# A nanobody against a Pseudomonadota lipoprotein

The starting design is a nanobody (VHH) that sits against the strands and adjoining loops of a lipoprotein from Pseudomonadota.

Target sequence: MNRRQYLKRVSQGVAAPLLLRTSGLAALSAGAGLLSGCAGPQLSDYAAQTPVLDLRTYFNGIVDAWGVFTDRSGRVVKRFKVVMDCQWQGDEGVLDEAFTYSDGTQQRRIWKLKALPNGRYEGRADDVVGMAAGGVSGNTFRWQYTLALPVDGTVWEVQFDDWMYLMDEQVMMNKAVMRKWGVTLGEVTLSFKRRVPNASGRVS

Starting design: EVQLVESGGGLVQAGGSLGLSCSASGLTFSYYDMGWYRQAPGKQREFVARIYTDGSTEYADTVKGRFTISRDNAKNTVYLQMNSLKPEDTAVYYCSSVGMFRPTYWGQGTLVTVSS

The predicted pose of the binder on its target:
Amino acid sequence: MNRRQYLKRVSQGVAAPLLLRTSGLAALSAGAGLLSGCAGPQLSDYAAQTPVLDLRTYFNGIVDAWGVFTDRSGRVVKRFKVVMDCQWQGDEGVLDEAFTYSDGTQQRRIWKLKALPNGRYEGRADDVVGMAAGGVSGNTFRWQYTLALPVDGTVWEVQFDDWMYLMDEQVMMNKAVMRKWGVTLGEVTLSFKRRVPNASGRVS
Amino acid sequence: EVQLVESGGGLVQAGGSLGLSCSASGLTFSYYDMGWYRQAPGKQREFVARIYTDGSTEYADTVKGRFTISRDNAKNTVYLQMNSLKPEDTAVYYCSSVGMFRPTYWGQGTLVTVSS
């Protein structure tokens, strides 16, 4: 099944309601412990994790990334390398992302970020509806936004939930989930590597 | 169905000029980065020029100063103006469209022949 067939079939089947049982449906009798056991991760879960992530320190200078996009069935449908040129002036940042796909075509995306109090961030990009927002806790950064995704001659607004985990001074792991109407459309799996000057002062 | 259709190819003398166009249908054109690539016989397809959704451009070193890419979002069309043509520019020229998390689309190509 190609990407277009996958997205078309998912969109046609998404009419099934998202059953949120935490807000008052008859199945709400699940105990508090069960509801706690079913809750997804929160950013504060990682507050004690190290290394402590400072987003402005990590995304500063050149950062490389390697990623795949998988469809709902788990098939890799896009492979890419990103070179990011990241610059900050005070609390305002520009992350200039240059994507290279396995077929040699390229794409560019520019994030304009603003650092806020208490480790929070907000940002904009041309393919983002409104404002992206997120924050850091411990080694973790969570970033959420609505993506304007072109599909079959129209544009879908899809939800992107992006989790990043700093592993050491250079490597950060990233998993993002793309959803529409509560249905997972696909996932990004990506690793960042921050270039650091070598002993000669050159970036590597 | 997404279609990219190139036109404007042909035979031209060295030093001459030629304008290519690529008409796109079946996609939301303003959301796609557009590009031109070329393939000479027996060679791999190579990058020529790219224009991003914000209008910014990039060129291969071999064409800088001679070629100009532009786009008209109202007409769903991308253009390649080729000046000071050389025999080395002889190739089939392909239009491409790239969208975030979307398939890359390619045209069927238009032949440009530059005679010495």
């Amino acid at each position: 099944m190609n990407r277009r067939q996958y997205l078309k079939r998912v969109s046609q089947g998404v009419a099934a309601p998202l059953l949120l049982r935490t807000s008052g449906l008859a199945a709400l009798s699940a105990g508090a412990g069960l509801l706690s056991g079913c809750a997804g991760p929160q950013l504060s879960d990682y507050a004690a994790q190290t290394p402590v992530l400072d987003l402005r320190t990590y995304f500063n200078g050149i950062v490389d990334a390697w990623g795949v996009f998988t469809d709902r069935s788990g098939r890799v449908v896009k492979r890419f390398k990103v070179v990011m040129d990241c610059q900050w002036q005070g609390d305002e940042g520009v992350l200039d992302e240059a994507f290279t796909y396995s077929d040699g075509t390229q794409q560019r995306r520019i994030w304009k970020l603003k650092a806020l109090p208490n480790g929070r961030y907000e940002g904009r990009a041309d393919d983002v509806v409104g404002m992206a927002a997120g924050g850091v806790s411990g080694n973790t950064f969570r970033w959420q936004y609505t993506l304007a995704l072109p599909v079959d001659g129209t544009v879908w607004e899809v939800q992107f939930d992006d989790w990043m985990y700093l592993m050491d001074e250079q490597v950060m792991m990233n998993k993002a989930v793309m959803r529409k109407w509560g249905v997972t459309l696909g996932e990004v799996t990506l690793s960042f590597k921050r270039r650091v000057p070598n002993a000669s002062g050159r970036v590597s | 169905e997404v279609q990219l259709v190139e036109s404007g190819g042909g035979l031209v003398q060295a030093g001459g000029s030629l304008g290519l166009s690529c008409s796109a249908s079946g996609l939301t054109f303003s959301y796609y980065d557009m590009g031109w690539y070329r393939q000479a016989p027996g060679k791999q397809r190579e990058f020529v020029a790219r224009i991003y959704t914000d209008g910014s451009t990039e060129y291969a070193d071999t064409v800088k100063g001679r070629f100009t890419i532009s786009r008209d979002n109202a007409k769903n069309t991308v253009y390649l103006q080729m000046n000071s043509l050389k025999p080395e520019d002889t190739a089939v020229y392909y239009c491409s469209s790239v969208g975030m998390f979307r398939p890359t689309y390619w045209g069927q190509g238009t032949l440009v022949t530059v005679s010495s």

CDR3 places Phe101 among hydrophobic target side chains, CDR1 rests on target Pro150 and Val155, and CDR2 lies along target Gln106 to Arg108. Target residues are always labelled as such, and all others are the binder's. Numbering is sequential along each chain.

All structures and binding effects here come from computational prediction, not from experiments. Each candidate is built from the best design so far, the reference, and compared with it.

## The CDR1 edge and the central strand

The first swap, p.Thr28Ala, trims a threonine lying against target Val155. In this mutant, predicted binding is enhanced, and it becomes the reference. Ala28 and Gly26 form backbone hydrogen bonds with target Asp152 and Gly153 respectively, while Val2 and Tyr32 also engage that aspartate. The smaller side chain probably lets CDR1 settle closer to the target loop.

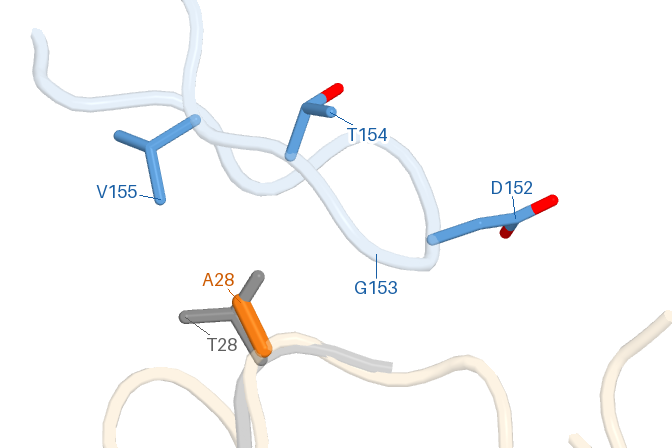
The p.Thr28Ala site, with the old side chain gray, the new one orange and target Asp152 to Val155 blue. The close-ups each come from a single predicted structure, whose polar contacts are dashed; some don't hold up in repeat predictions, and the text doesn't count them.

In p.Tyr52Asn/p.Val98Ile, the tyrosine being replaced touches target Gln107 and Arg108, and the valine touches target Tyr101, Thr105 and Gln107. The prediction sums up as a large setback. No reliable pose emerges, so contacts cannot show whether the lost ring or the added bulk is responsible.

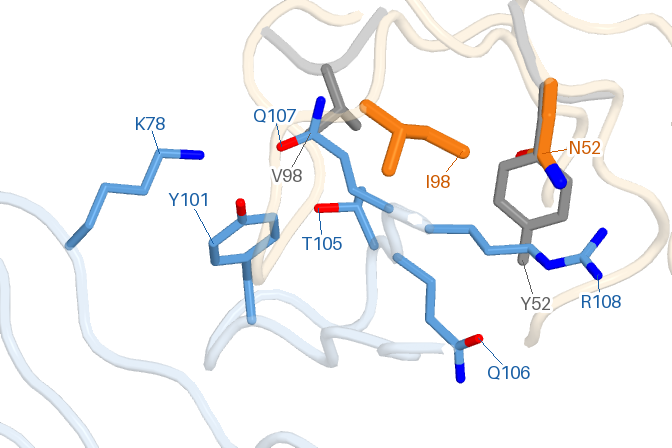
The p.Tyr52Asn/p.Val98Ile swaps laid onto the reference pose, near target Tyr101, Gln107 and Arg108.

The swap p.Met100Arg replaces a methionine that leans on target Phe99 and makes a backbone hydrogen bond to target Gln107. Modelled affinity is greatly diminished versus the reference. The binder's placement is uncertain, but arginine's broad, charged tip may fit poorly where a slender chain sat.

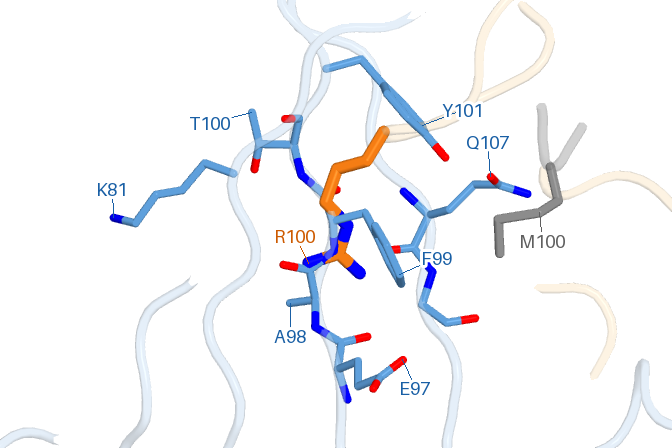
The p.Met100Arg swap laid onto the reference pose, near target Phe99, Tyr101 and Gln107.

Next, p.Arg50Gln changes an arginine that touches and hydrogen-bonds to target Gln106. If it is applied, binding is expected to go up, so the swap is kept. Gln50 bonds to the backbone of target Gln106, and framework Phe47 gains contact with the same residue. A shorter, neutral amide may let this face approach the strand more easily.

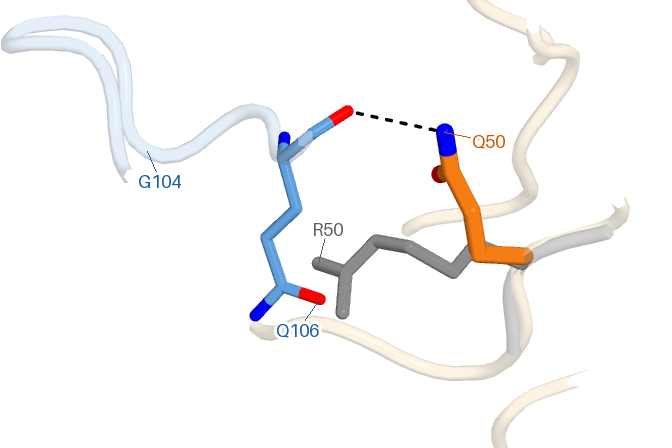
The p.Arg50Gln site with target Gly104 and Gln106.

The pair p.Asp33Thr/p.Gly99Ala replaces an aspartate hydrogen-bonded to target Gln107 and a glycine that grazes target Lys78 and Gln107. The change seems to help predicted binding, and both swaps enter the reference. Ala99 meets target Pro150, whereas Thr33 only brushes the strand. The added methyl may fill a gap, though removing the charge could matter as much.

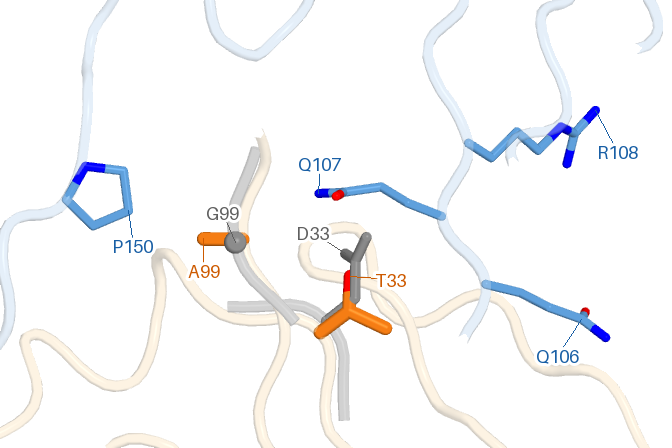
The p.Asp33Thr/p.Gly99Ala sites with target Gln106, Gln107 and Pro150.

With p.Met100Lys, the residue replaced is again the methionine, now against target Phe99 and Arg109. The mutant's computed binding is preserved, and the reference stands. Lysine keeps both contacts and forms a salt bridge to target Asp127, perhaps offset by repulsion from target Arg109. Positive charge alone therefore seems not to explain the arginine result.

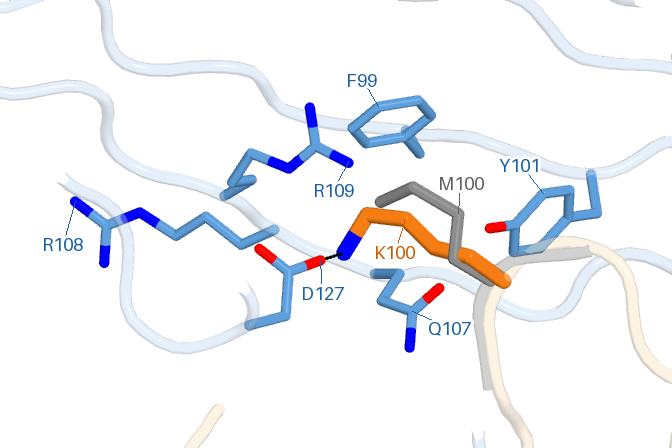
The p.Met100Lys site with target Phe99, Arg109 and Asp127.

The candidate p.Thr33Ile/p.Tyr52Gly alters a threonine that skims target Gln106 and Gln107 and removes the ring lying on target Gln107 and Arg108. Overall it is predicted to be neutral and is not kept. Gly52 has no lasting contact, while Ile33 reaches target Gln107. Either isoleucine compensates or the ring contributes little.

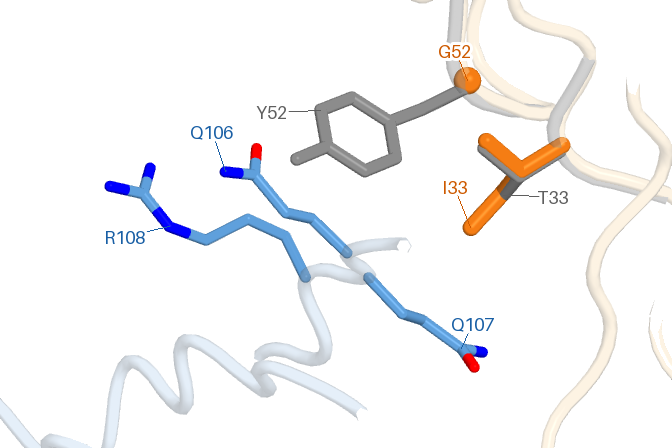
The p.Thr33Ile/p.Tyr52Gly sites with target Gln106 to Arg108.

## CDR3 and the neighbouring CDR1 tyrosines

In p.Ala99His/p.Phe101Glu, the outgoing alanine touches target Pro150, and the phenylalanine sits among target Phe69, Leu147, Leu149, Phe160 and Val188. Predicted affinity falls far below the reference. His99 still touches the proline, but Glu101 finds no stable partner, and CDR1 loses hydrogen bonds to the target loop. A carboxylate's poor fit in a hydrophobic pocket is the likely cause, although histidine may contribute.

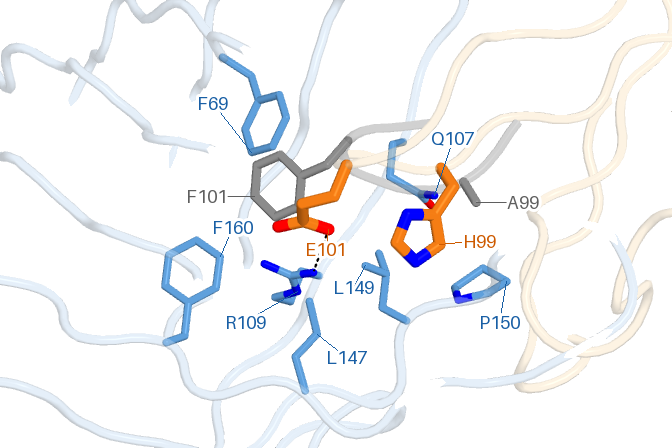
The p.Ala99His/p.Phe101Glu sites with target Phe69, Leu147, Pro150 and Phe160.

The swap p.Val98Asn puts an amide where valine contacts target Tyr101 and Thr105. With it applied, binding is expected to stay flat, and valine remains. Asn98 hydrogen-bonds to the backbone of target Gln106, plausibly making up for the lost packing.

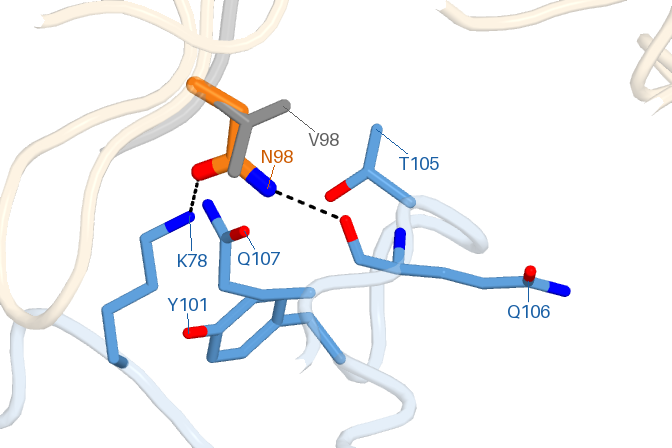
The p.Val98Asn site with target Tyr101, Thr105 and Gln106.

The pair p.Tyr32Gln/p.Arg102Asp changes two residues that meet the same target segment. Tyr32 touches target Pro150 and bonds to the backbone of target Asp152, while Arg102 runs along target Leu149 to Val151 and forms a salt bridge with that aspartate. The change seems to hurt predicted binding badly. The model cannot place the binder with confidence, but loss of the ring and repulsion between aspartates are both plausible causes.

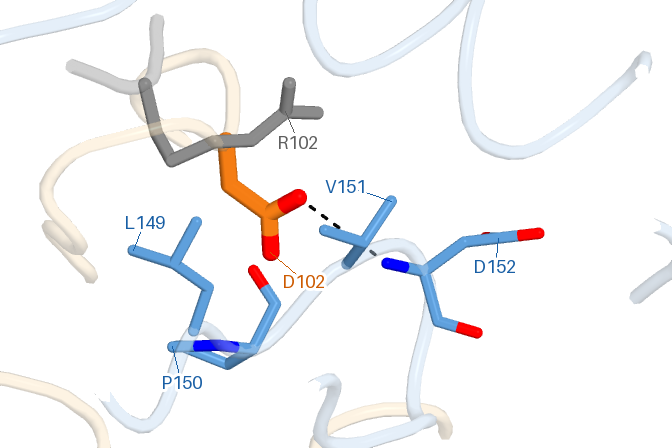
The p.Arg102Asp site with target Leu149 to Asp152.

In p.Asp54Ser/p.Arg102Gln, the same arginine is replaced along with an aspartate close to the like-charged target Asp126. This mutant preserves modelled binding and is not adopted. Ser54 hardly reaches target Asp126. Gln102 loses the salt bridge but keeps a backbone hydrogen bond to target Lys78 and the packing along target Leu149 to Val151. The bridge may be dispensable, or reduced repulsion may balance its loss.

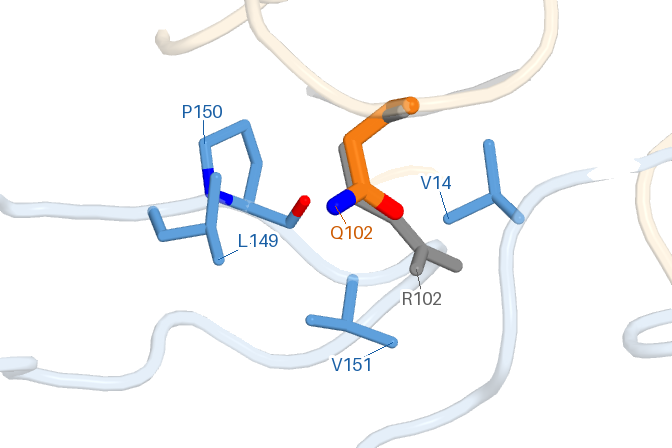
The p.Arg102Gln site, with the old binder laid onto the new pose, beside target Leu149 to Val151.

The candidate p.Tyr32Asn/p.Phe101Val removes one ring from target Pro150 and another from the pocket around target Phe69 and Phe160. The computed result is a large setback, with no dependable pose. Valine may be too short to fill the pocket, but the loss of Tyr32 could also be responsible.

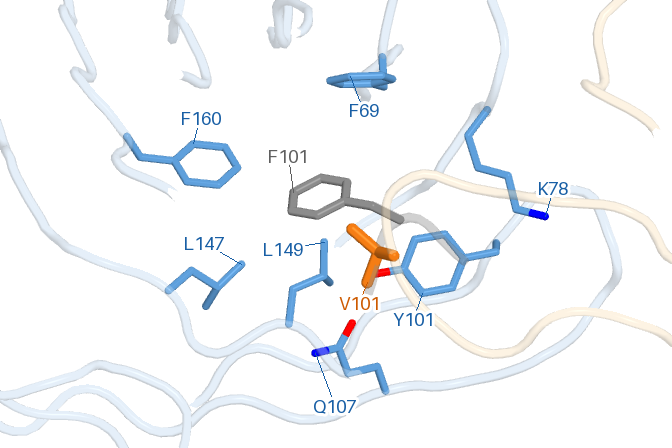
The p.Phe101Val site with target Phe69, Leu147, Leu149 and Phe160.

Next, p.Met100Tyr/p.Tyr105His replaces the methionine against target Phe99 and Arg109 and a tyrosine hydrogen-bonded to target Asp152. Predicted affinity is diminished versus the reference. Tyr100 adds contacts, including bonds to the backbone of target Arg108 and Arg109, but His105 disengages and Arg102 loses its salt bridge. Losses around target Asp152 may outweigh the gains, though neither swap is isolated.

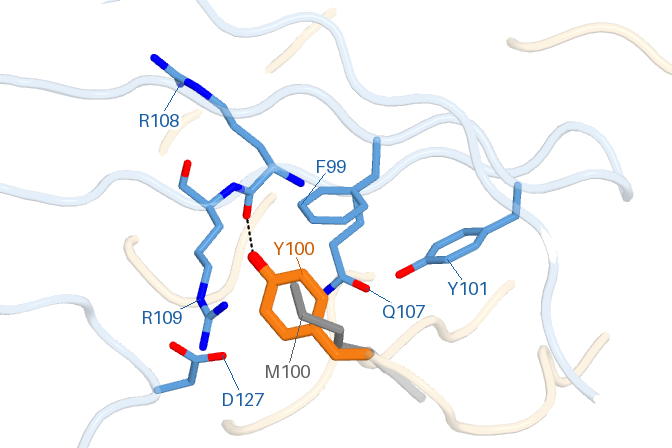
The p.Met100Tyr site with target Phe99, Arg108, Arg109 and Asp127.

The swap p.Tyr31Thr shortens a residue spanning target Pro150 and Val155. If it is made, binding is expected to go down. Thr31 reaches only the proline, and Val2, Gly26 and Tyr32 lose contacts with target Asp152 and Gly153. The ring probably braces CDR1 against that loop.

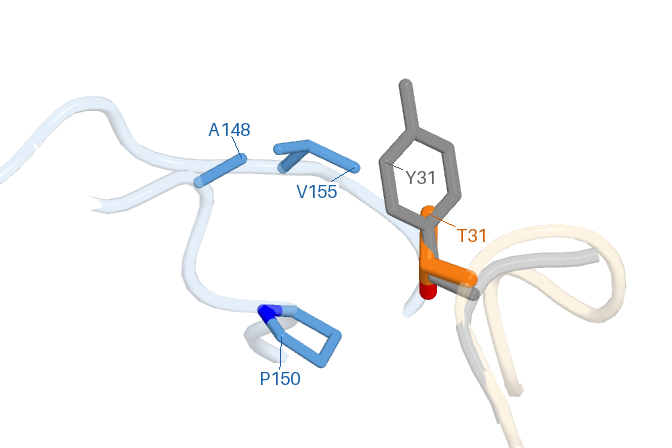
The p.Tyr31Thr site with target Ala148, Pro150 and Val155.

In p.Tyr31Phe/p.Arg102Val, that tyrosine changes together with the arginine paired with target Asp152. The change seems to do little to predicted binding, so the reference stays. Phe31 keeps target Pro150 and Val155, suggesting that the ring matters more than its hydroxyl. Val102 loses the salt bridge but holds the backbone bond to target Lys78 and contact with target Leu149.

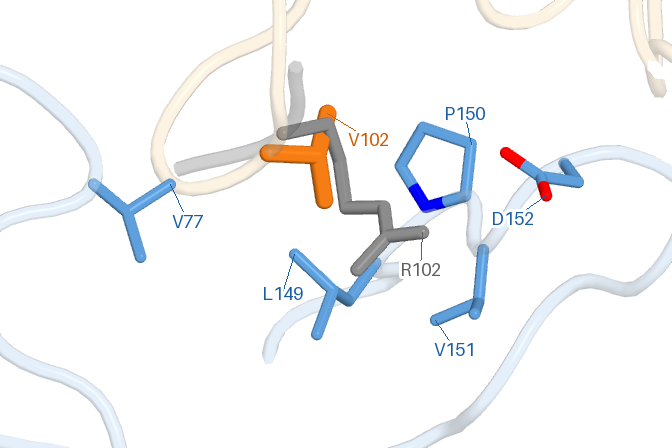
The p.Arg102Val site with target Leu149 to Asp152.

## The CDR2 rim and the end of CDR1

The swap p.Ser56Asp adds a charge where serine just brushes target Arg108. The mutant's predicted binding is preserved, and serine stays. Asp56 forms a salt bridge with that arginine, but the cost of shedding water may cancel the attraction.

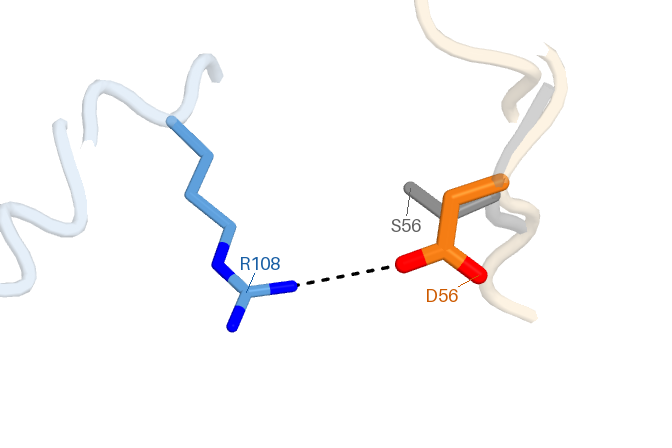
The p.Ser56Asp site with target Arg108.

The pair p.Thr33Pro/p.Asp54Gly replaces the threonine skimming target Gln106 and Gln107 and the aspartate near target Asp126. The prediction is an improvement, and both swaps are carried forward. Neither new residue makes much contact, but Tyr32 and Tyr37 gain hydrogen bonds to the backbone of target Pro150 and Gln106 respectively. Proline may steady CDR1 while glycine relieves repulsion, though their shares cannot be separated, and the earlier candidate lacking Asp54 was only neutral.

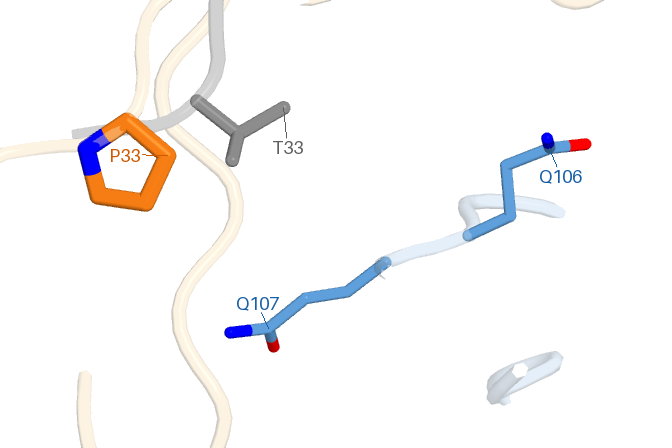
The p.Thr33Pro site with target Gln106 and Gln107.

## The whole interface

The best design is p.Thr28Ala/p.Asp33Pro/p.Arg50Gln/p.Asp54Gly/p.Gly99Ala. It is predicted to bind far better than the start, with a confidently modelled interface.

Final design: EVQLVESGGGLVQAGGSLGLSCSASGLAFSYYPMGWYRQAPGKQREFVAQIYTGGSTEYADTVKGRFTISRDNAKNTVYLQMNSLKPEDTAVYYCSSVAMFRPTYWGQGTLVTVSS

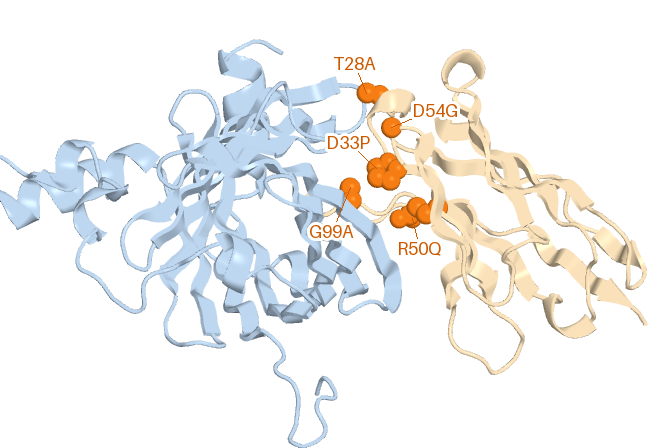
The final complex, with the target pale blue, the binder pale orange and side chains that differ from the start as orange spheres.

The predictions favor a large hydrophobic side chain at binder position 101, where phenylalanine meets target Phe69, Leu147, Phe160 and Val188. They also favor a small residue at 28 and aromatic rings at 31 and probably 32, holding CDR1 against target Pro150 to Val155. Along the strand around target Gln106, they prefer glutamine to arginine at 50. Alanine at 99, proline at 33 and glycine at 54 are supported only as members of paired swaps.

Position 100 appears to suit a slender, flexible chain such as methionine or lysine. Position 102 accepts arginine, glutamine or valine in the combinations tried, each keeping the backbone bond to target Lys78.

The predictions disfavor arginine at 100 and threonine at 31. Paired swaps also argue against shrinking or charging Phe101, replacing Tyr32 with an amide, placing an acid at 102, and combining Asn52 with Ile98 or Tyr100 with His105. New salt bridges bring no clear computed gain here, whereas close packing and hydrogen bonds to the target's backbone tend to accompany better predicted binding.